Q: The target is the bacterial phosphocarrier protein HPr: MEFNLQIQNQAGLHARPAAMFAQKASSFKSNIMIFKEGKSANAKSIISIMGLGVKKGDNLLVKIDGPDAAAAGEALKKLVMDKFGEE

The starting nanobody is: EVQLVESGGGLVKPGGSLRLSCAASGFTLSNHYMFWFRQAPGKEREFVSAIDPSGDTLYADSVKGRFTISRDNAKNSLYLQMNSLRAEDTAVYYCVTLMITPRSIPDYWGQGTLVTVSS

Predicted complex (target, then binder):
């Protein structure tokens, strides 16, 4: 399963947003990878996510493989749509 | 009470070095994600470096090879060794941590320490 996400929160995927993304991803059994401009990150690792340098407006490719991939995809889409609780 | 107190900032010539310190209280630093951020005058806060509980580190591309993050668990302290300093490194440097709970992930910031790199 794969889909694109555009990051729209002010902070991008740094510190607290990265932690929120990784915490949500870790609640699922599926393997979850995110990609930006030829770099990849394990979505369950805060440090890995932050290493991508994702900023507001950046587009990510999300790839999910596993038994709960559909549920994981919906949860991550919702988190990004809600802008990680930011304004 | 979580507190982070930075020190070690100052005025340094280009090419010089400084070592920043962050004394943590109210939590065990080695069990948490620790960060350095900086903010130059008129600019947004910028990620500099991170260290996770396992000791894995991350650096912004602009500081790789020049800056080194470390910690001293006995002193409950975080450090940033800054070498080959440039004028664009001039900023207030902040020590930051995240408190990860099942319901929320609040962040805590120190008051910052000023680093000025100037001839």

A: Every structure and every change in binding described here is a prediction, and none is a measurement.

Q: Numbering straight along each chain, what does L to F at position 58 of the binder do?

A: L58, in CDR2, rests against the target's I47, M50 and G51. The substitution is predicted to weaken binding. The mutant has no reliable placement on the target, so its contacts are unknown, but a rigid ring may be too bulky here.

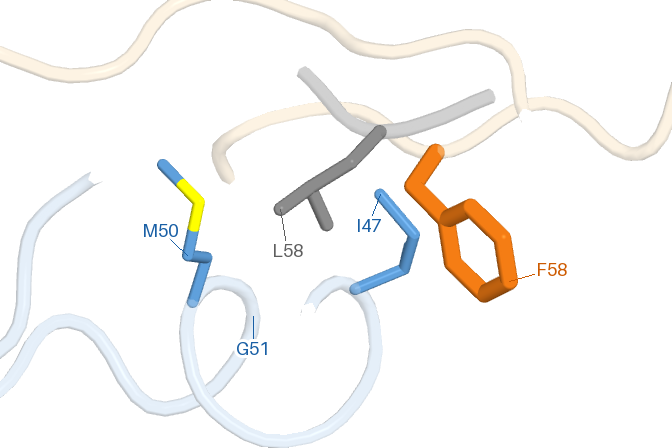
L to F at position 58, with the old side chain gray, the new one orange, and target residues I47, M50 and G51 blue. Only one of the repeated predictions is pictured each time, with dashes for its possible hydrogen bonds; the text follows the consensus of the predictions, so the two can differ.

Q: What about D to E at position 56?

A: D56, also in CDR2, makes no lasting contact with HPr. Predicted binding is about the same, so the starting design remains the running best. The longer glutamate reaches the target's I47, but that contact seems to add little.

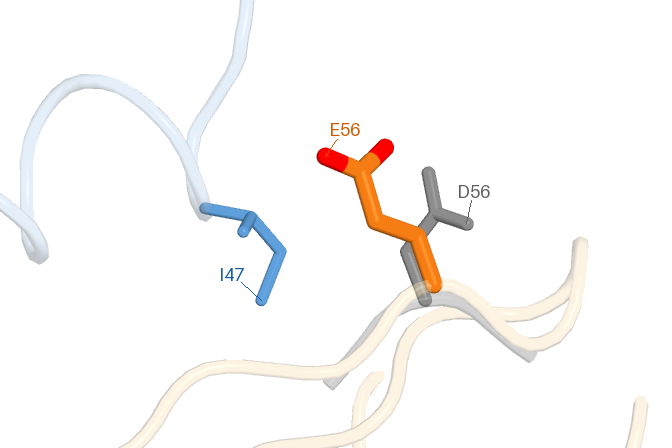
D to E at position 56, beside target residue I47.

Q: And L to W at position 98, in CDR3?

A: L98 lies against the target's A15 and R16. Computed binding goes down sharply, and no dependable complex emerges. The large indole probably cannot fit where leucine meets this helix.

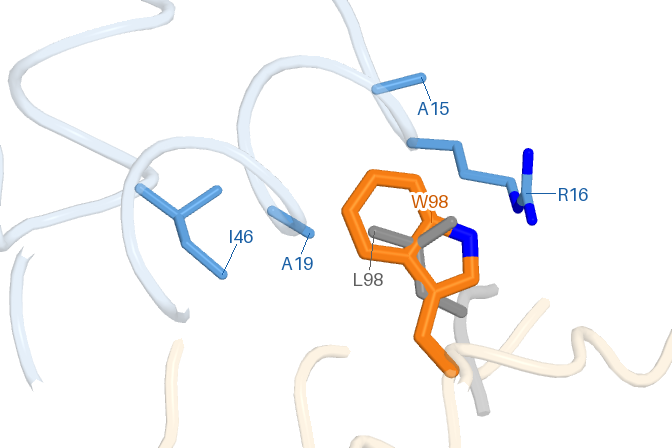
L to W at position 98, with target residues A15, R16, A19 and I46.

Q: How does L to A at position 58 fare?

A: This trims the leucine that touches the target's I47, M50 and G51. The mutant ranks higher and becomes the running best. A58 keeps only the M50 contact, while the binder's framework D61 gains a salt bridge to the target's K39. The binder's K64 also comes near K39, a potentially repulsive pairing. A smaller side chain may let this face settle into a better position overall.

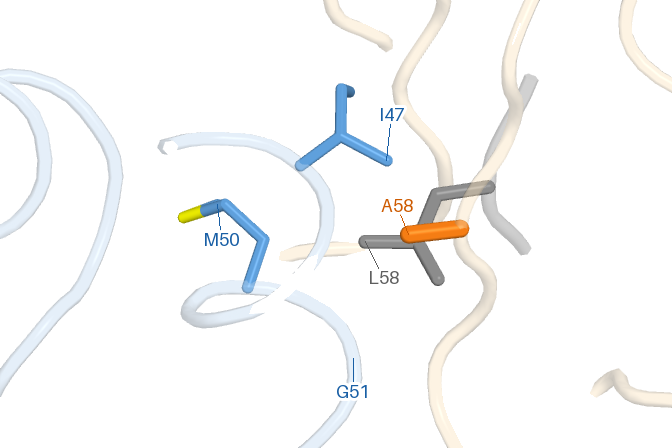
L to A at position 58, with target residues I47, M50 and G51.

Q: What happens with F to R at position 35?

A: F35, in CDR1, sits against the target's A15 and M50. The predicted loss is large, and the mutant cannot be placed with confidence. Burying a charge against these nonpolar side chains is the likely cost.

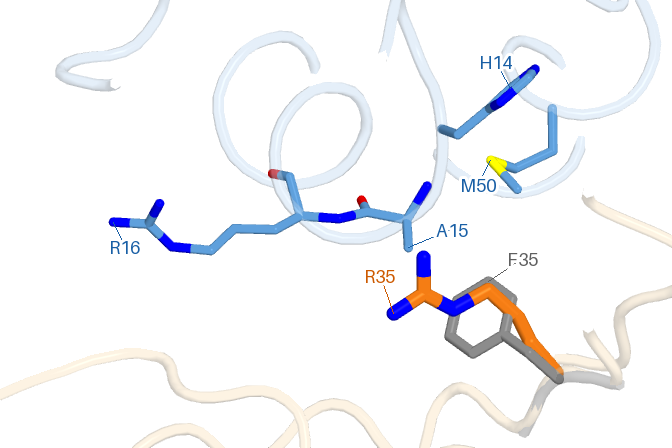
F to R at position 35, laid onto the earlier design's pose, with target residues H14, A15, R16 and M50.

Q: What about A to V at position 58?

A: The alanine touches only the target's M50. Computed binding hardly moves, and A58 stays. Valine reaches the target's I47 as well as M50, to no evident benefit. The position seems to suit small side chains better than leucine or phenylalanine.

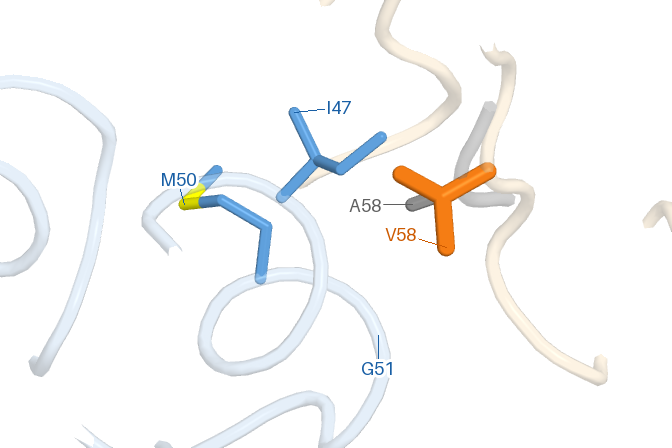
A to V at position 58, with target residues I47, M50 and G51.

Q: And A to W at position 50?

A: A50, in CDR2, just grazes the target's I47. Predicted binding is far weaker, with no trustworthy bound arrangement. A light contact need not mean spare room, and tryptophan probably crowds the interface.

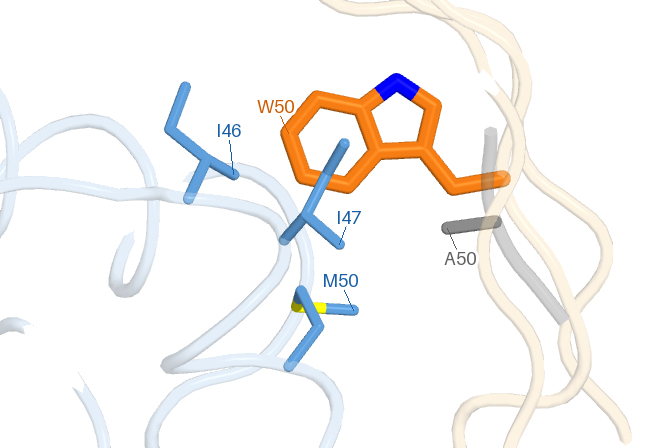
A to W at position 50, with target residues I46, I47 and M50.

Q: What comes of pairing Y to F at position 33 with I to E at position 100?

A: Y33, in CDR1, leans on the target's I46 and I47, while I100, in CDR3, brushes its A19, Q23 and I46. The mutant ranks far lower and has no clear binding mode. Losing the hydroxyl could matter, as could putting a charge near nonpolar surface, but the two effects cannot be separated.

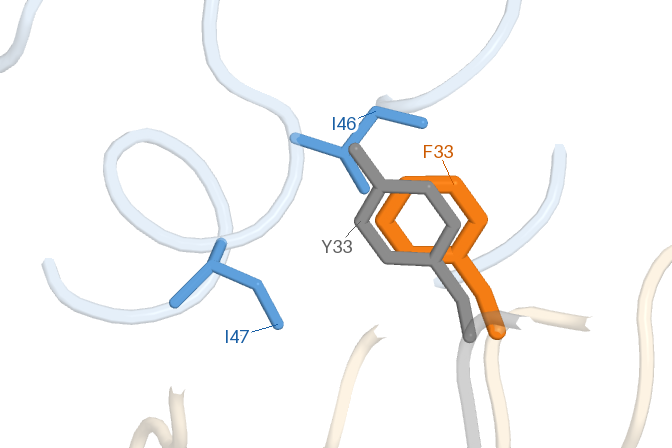
Y to F at position 33, with target residues I46 and I47.

Q: How about I to M at position 51 with D to I at position 52?

A: Both are in CDR2, where I51 skims the target's I47 and D52 rests against it. The pair is predicted to weaken binding. M51 has no persistent contact, and I52 still meets I47. These contacts do not explain the loss, though they suggest that offering I47 a greasier partner is not enough.

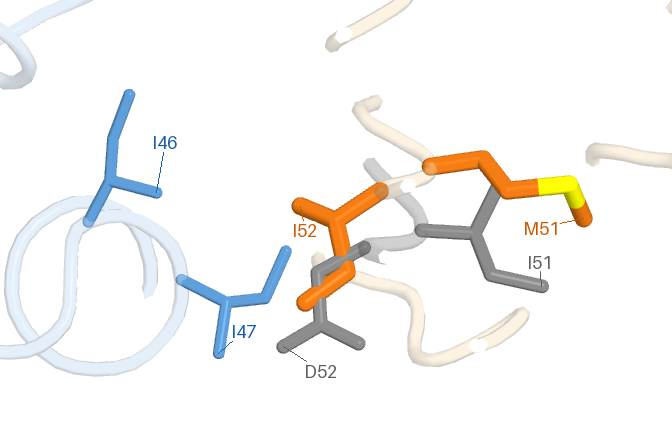
D to I at position 52 and I to M at position 51, with target residues I46 and I47.

Q: What does L to W at position 98 do now that A58 is in place?

A: L98 still lies against the target's A15 and R16. Again there is a large predicted loss, with no reliable complex. The apparent lack of room for tryptophan holds with either leucine or alanine at binder position 58.

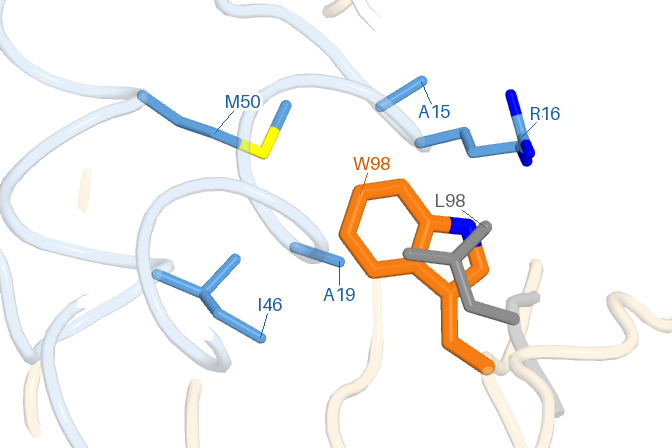
L to W at position 98, with target residues A15, R16, A19, I46 and M50.

Q: And N to T at position 31?

A: N31, in CDR1, has no consistent contact with HPr. Computed binding goes up, and T31 joins A58 in the running best. Threonine makes no consistent contact either, so the contacts leave the gain unexplained. An effect on the loop's shape is one possibility.

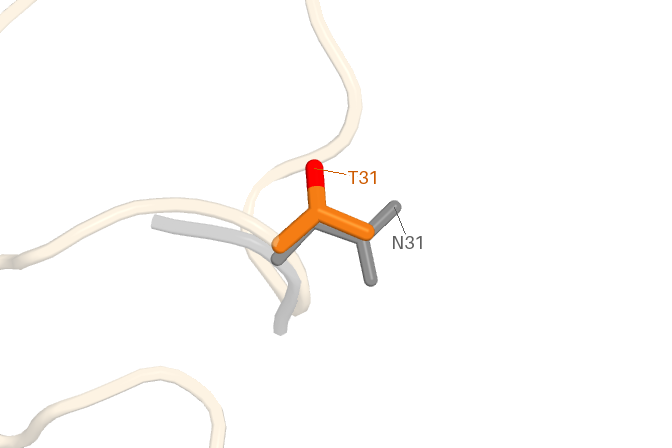
N to T at position 31, with no target residue close enough to be drawn.

Q: How does D to E at position 56 fare in this background?

A: D56 now lightly brushes the target's I47. The mutant ranks about level with the running best, so the aspartate stays. E56 makes fuller contact with I47, but an acidic side chain presumably gains little from lying against an isoleucine.

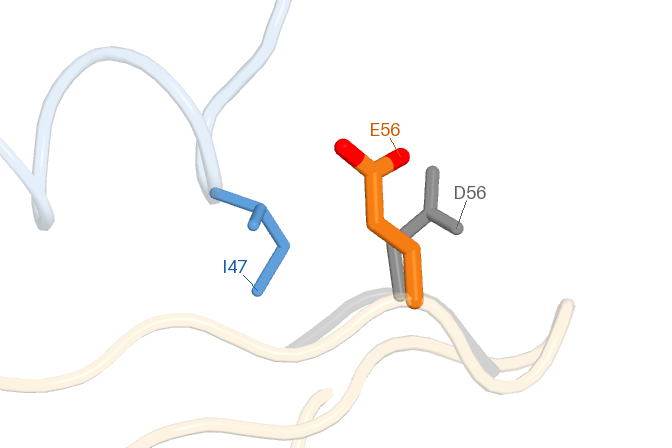
D to E at position 56, next to target residue I47.

Q: What about I to L at position 105?

A: I105, in CDR3, nestles against R16, A19 and M20 on a target helix. Predicted binding is much weaker. Leucine keeps those partners and adds the target's Q23, but the binder's T101 loses its backbone hydrogen bond to Q23, and the binder's L98 loses touch with the target's A15. Moving the side chain's branch point seems to shift the loop at its neighbors' expense.

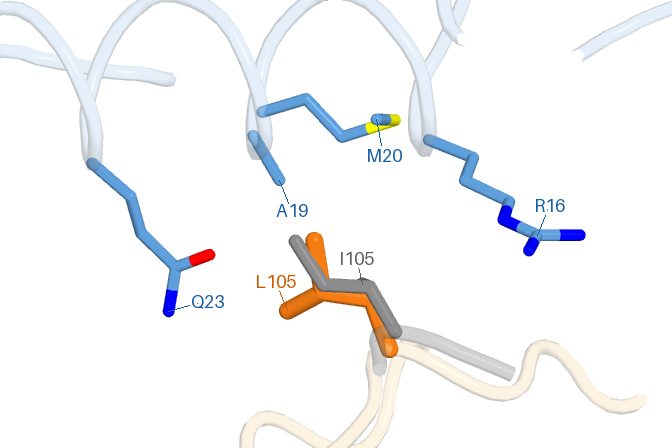
I to L at position 105, with target residues R16, A19, M20 and Q23.

Q: What happens with D to S at position 52 plus M to E at position 99?

A: D52 rests against the target's I47, and M99, in CDR3, has no lasting contact. Together the substitutions are predicted to strengthen binding, and both enter the running best. S52 still meets I47, and E99 has no regular partner on HPr. Removing a charge beside I47 may help, or glutamate may act indirectly, but neither can be credited alone.

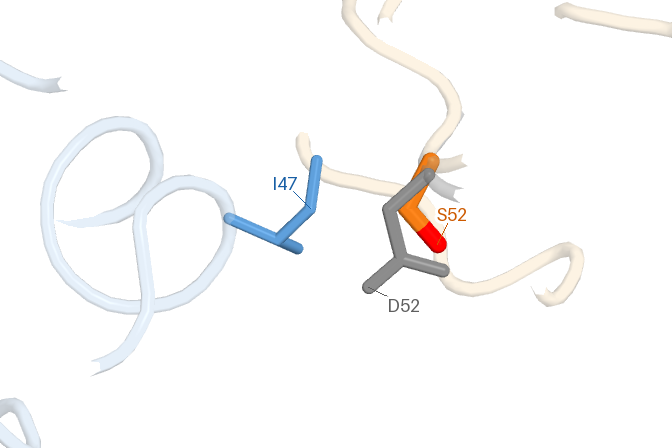
D to S at position 52, beside target residue I47.

Q: And S to Y at position 52 with I to V at position 100?

A: S52 contacts the target's I47, while I100 only grazes its A19, Q23 and I46. Computed binding goes down steeply, leaving the mutant's placement uncertain. Tyrosine may be too large to sit beside I47, although the shorter valine could also contribute.

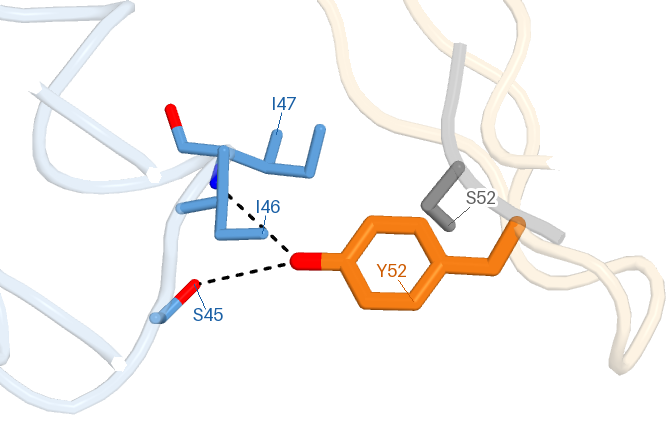
S to Y at position 52, with target residues S45, I46 and I47.

Q: What does I to Q at position 105 do?

A: The isoleucine covers the target's R16, A19 and M20. This mutant ranks far lower. Glutamine keeps only a glancing contact with R16, while the binder's I100 now presses on the target's Q23 and I46. A polar amide is probably a poor match for the nonpolar patch at A19 and M20, and the added contacts do not appear to compensate.

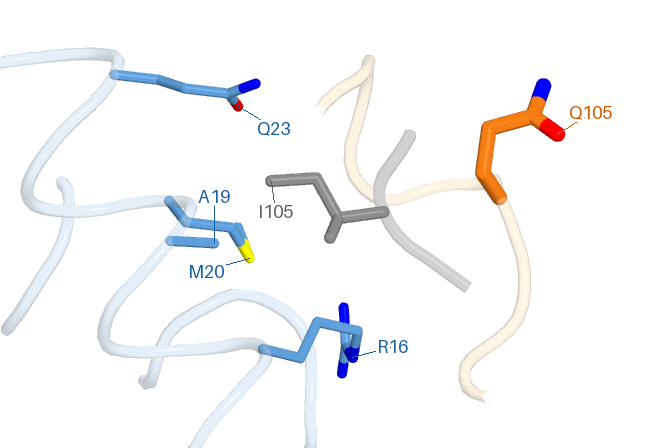
I to Q at position 105, with target residues R16, A19, M20 and Q23.

Q: How about L to M at position 98 together with I to V at position 105?

A: L98 meets the target's A15 and R16, and I105 its R16, A19 and M20. The result is a large predicted loss. M98 keeps A15 but trades R16 for the target's A19 and I46, while V105 retains the isoleucine's partners. Either change could loosen the fit, which suggests that shape matters here as well as hydrophobicity.

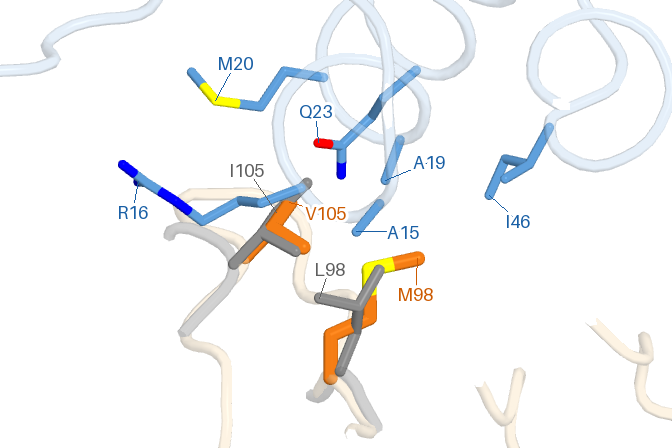
I to V at position 105 and L to M at position 98, with target residues A15, R16, A19, M20, Q23 and I46.

Q: And Y to R at position 33?

A: Y33 lies across the target's I46 and I47. The substitution is predicted to weaken binding greatly, and no convincing complex forms. A flexible, charged arginine is probably a poor replacement for an aromatic ring against two isoleucines.

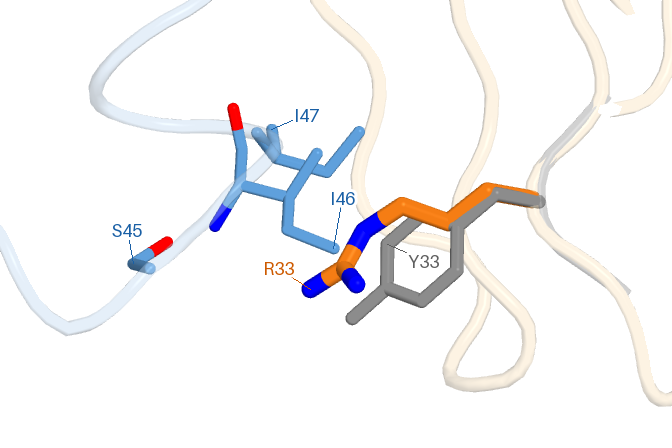
Y to R at position 33, laid onto the earlier design's pose, with target residues S45, I46 and I47.

Q: What about F to Y at position 35 with D to T at position 56?

A: F35 sits against the target's A15 and M50, and D56 just reaches its I47. Predicted binding is far weaker, with no dependable structure to inspect. A hydroxyl buried in a nonpolar spot is a plausible cause, in keeping with the result for arginine at position 35, but a role for T56 cannot be excluded.

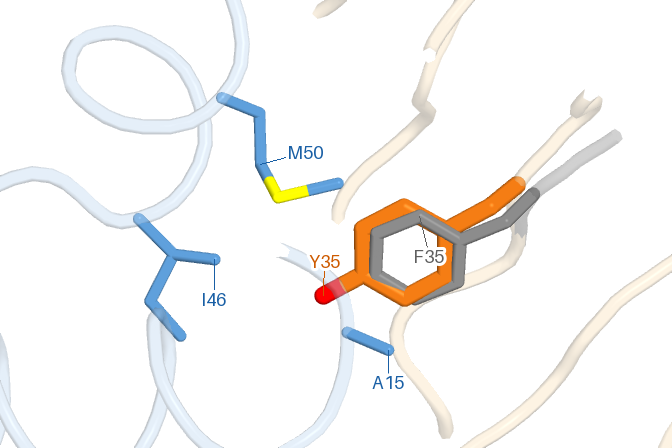
F to Y at position 35, with target residues A15, I46 and M50.

Q: Which design comes out best overall?

A: It carries N to T at position 31, D to S at position 52, L to A at position 58 and M to E at position 99. It ranks far higher than the start in predicted binding, and its interface is modelled with moderate confidence.

Its sequence is: EVQLVESGGGLVKPGGSLRLSCAASGFTLSTHYMFWFRQAPGKEREFVSAISPSGDTAYADSVKGRFTISRDNAKNSLYLQMNSLRAEDTAVYYCVTLEITPRSIPDYWGQGTLVTVSS

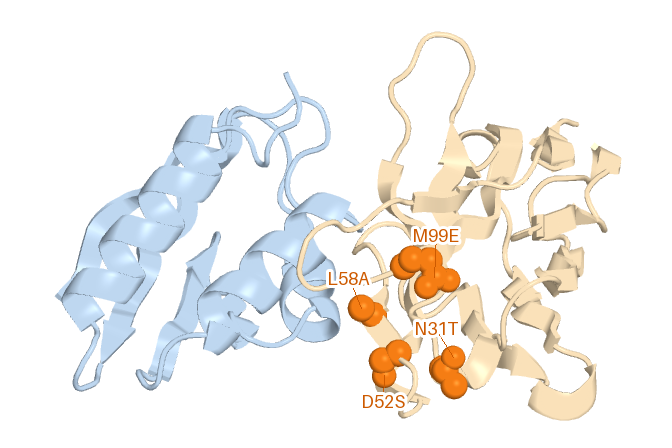
The whole final complex, with the target pale blue, the binder pale orange, and the side chains that differ from the start as orange spheres.

Q: What does this target want from a binder?

A: The predictions favor a closely fitted, mostly nonpolar surface against HPr's helices. The binder's Y33 covers the target's I46 and I47, and its F35 covers A15 and M50. From the framework, F37 meets the target's H14 and A15, and F47 meets M50. In CDR3, the predictions favor leucine at 98 against the target's A15 and R16, and isoleucine at 105 against R16, A19 and M20, with the backbone hydrogen bond from T101 to the target's Q23 intact.

In CDR2, small side chains do best in the predictions: alanine or valine at 58, alanine at 50, and perhaps serine at 52, whose gain is seen only alongside E99. The framework adds polar contacts, a salt bridge from D61 to the target's K39 and a hydrogen bond from E44 to its Q10, though no mutant tests either directly.

The predictions disfavor large rings at binder positions 50, 58 and 98, arginine in place of the aromatics at 33 and 35, and a polar residue at 105. Even swaps that look conservative call for caution in CDR3, where leucine at 105 touches more of the target yet brings a large predicted loss.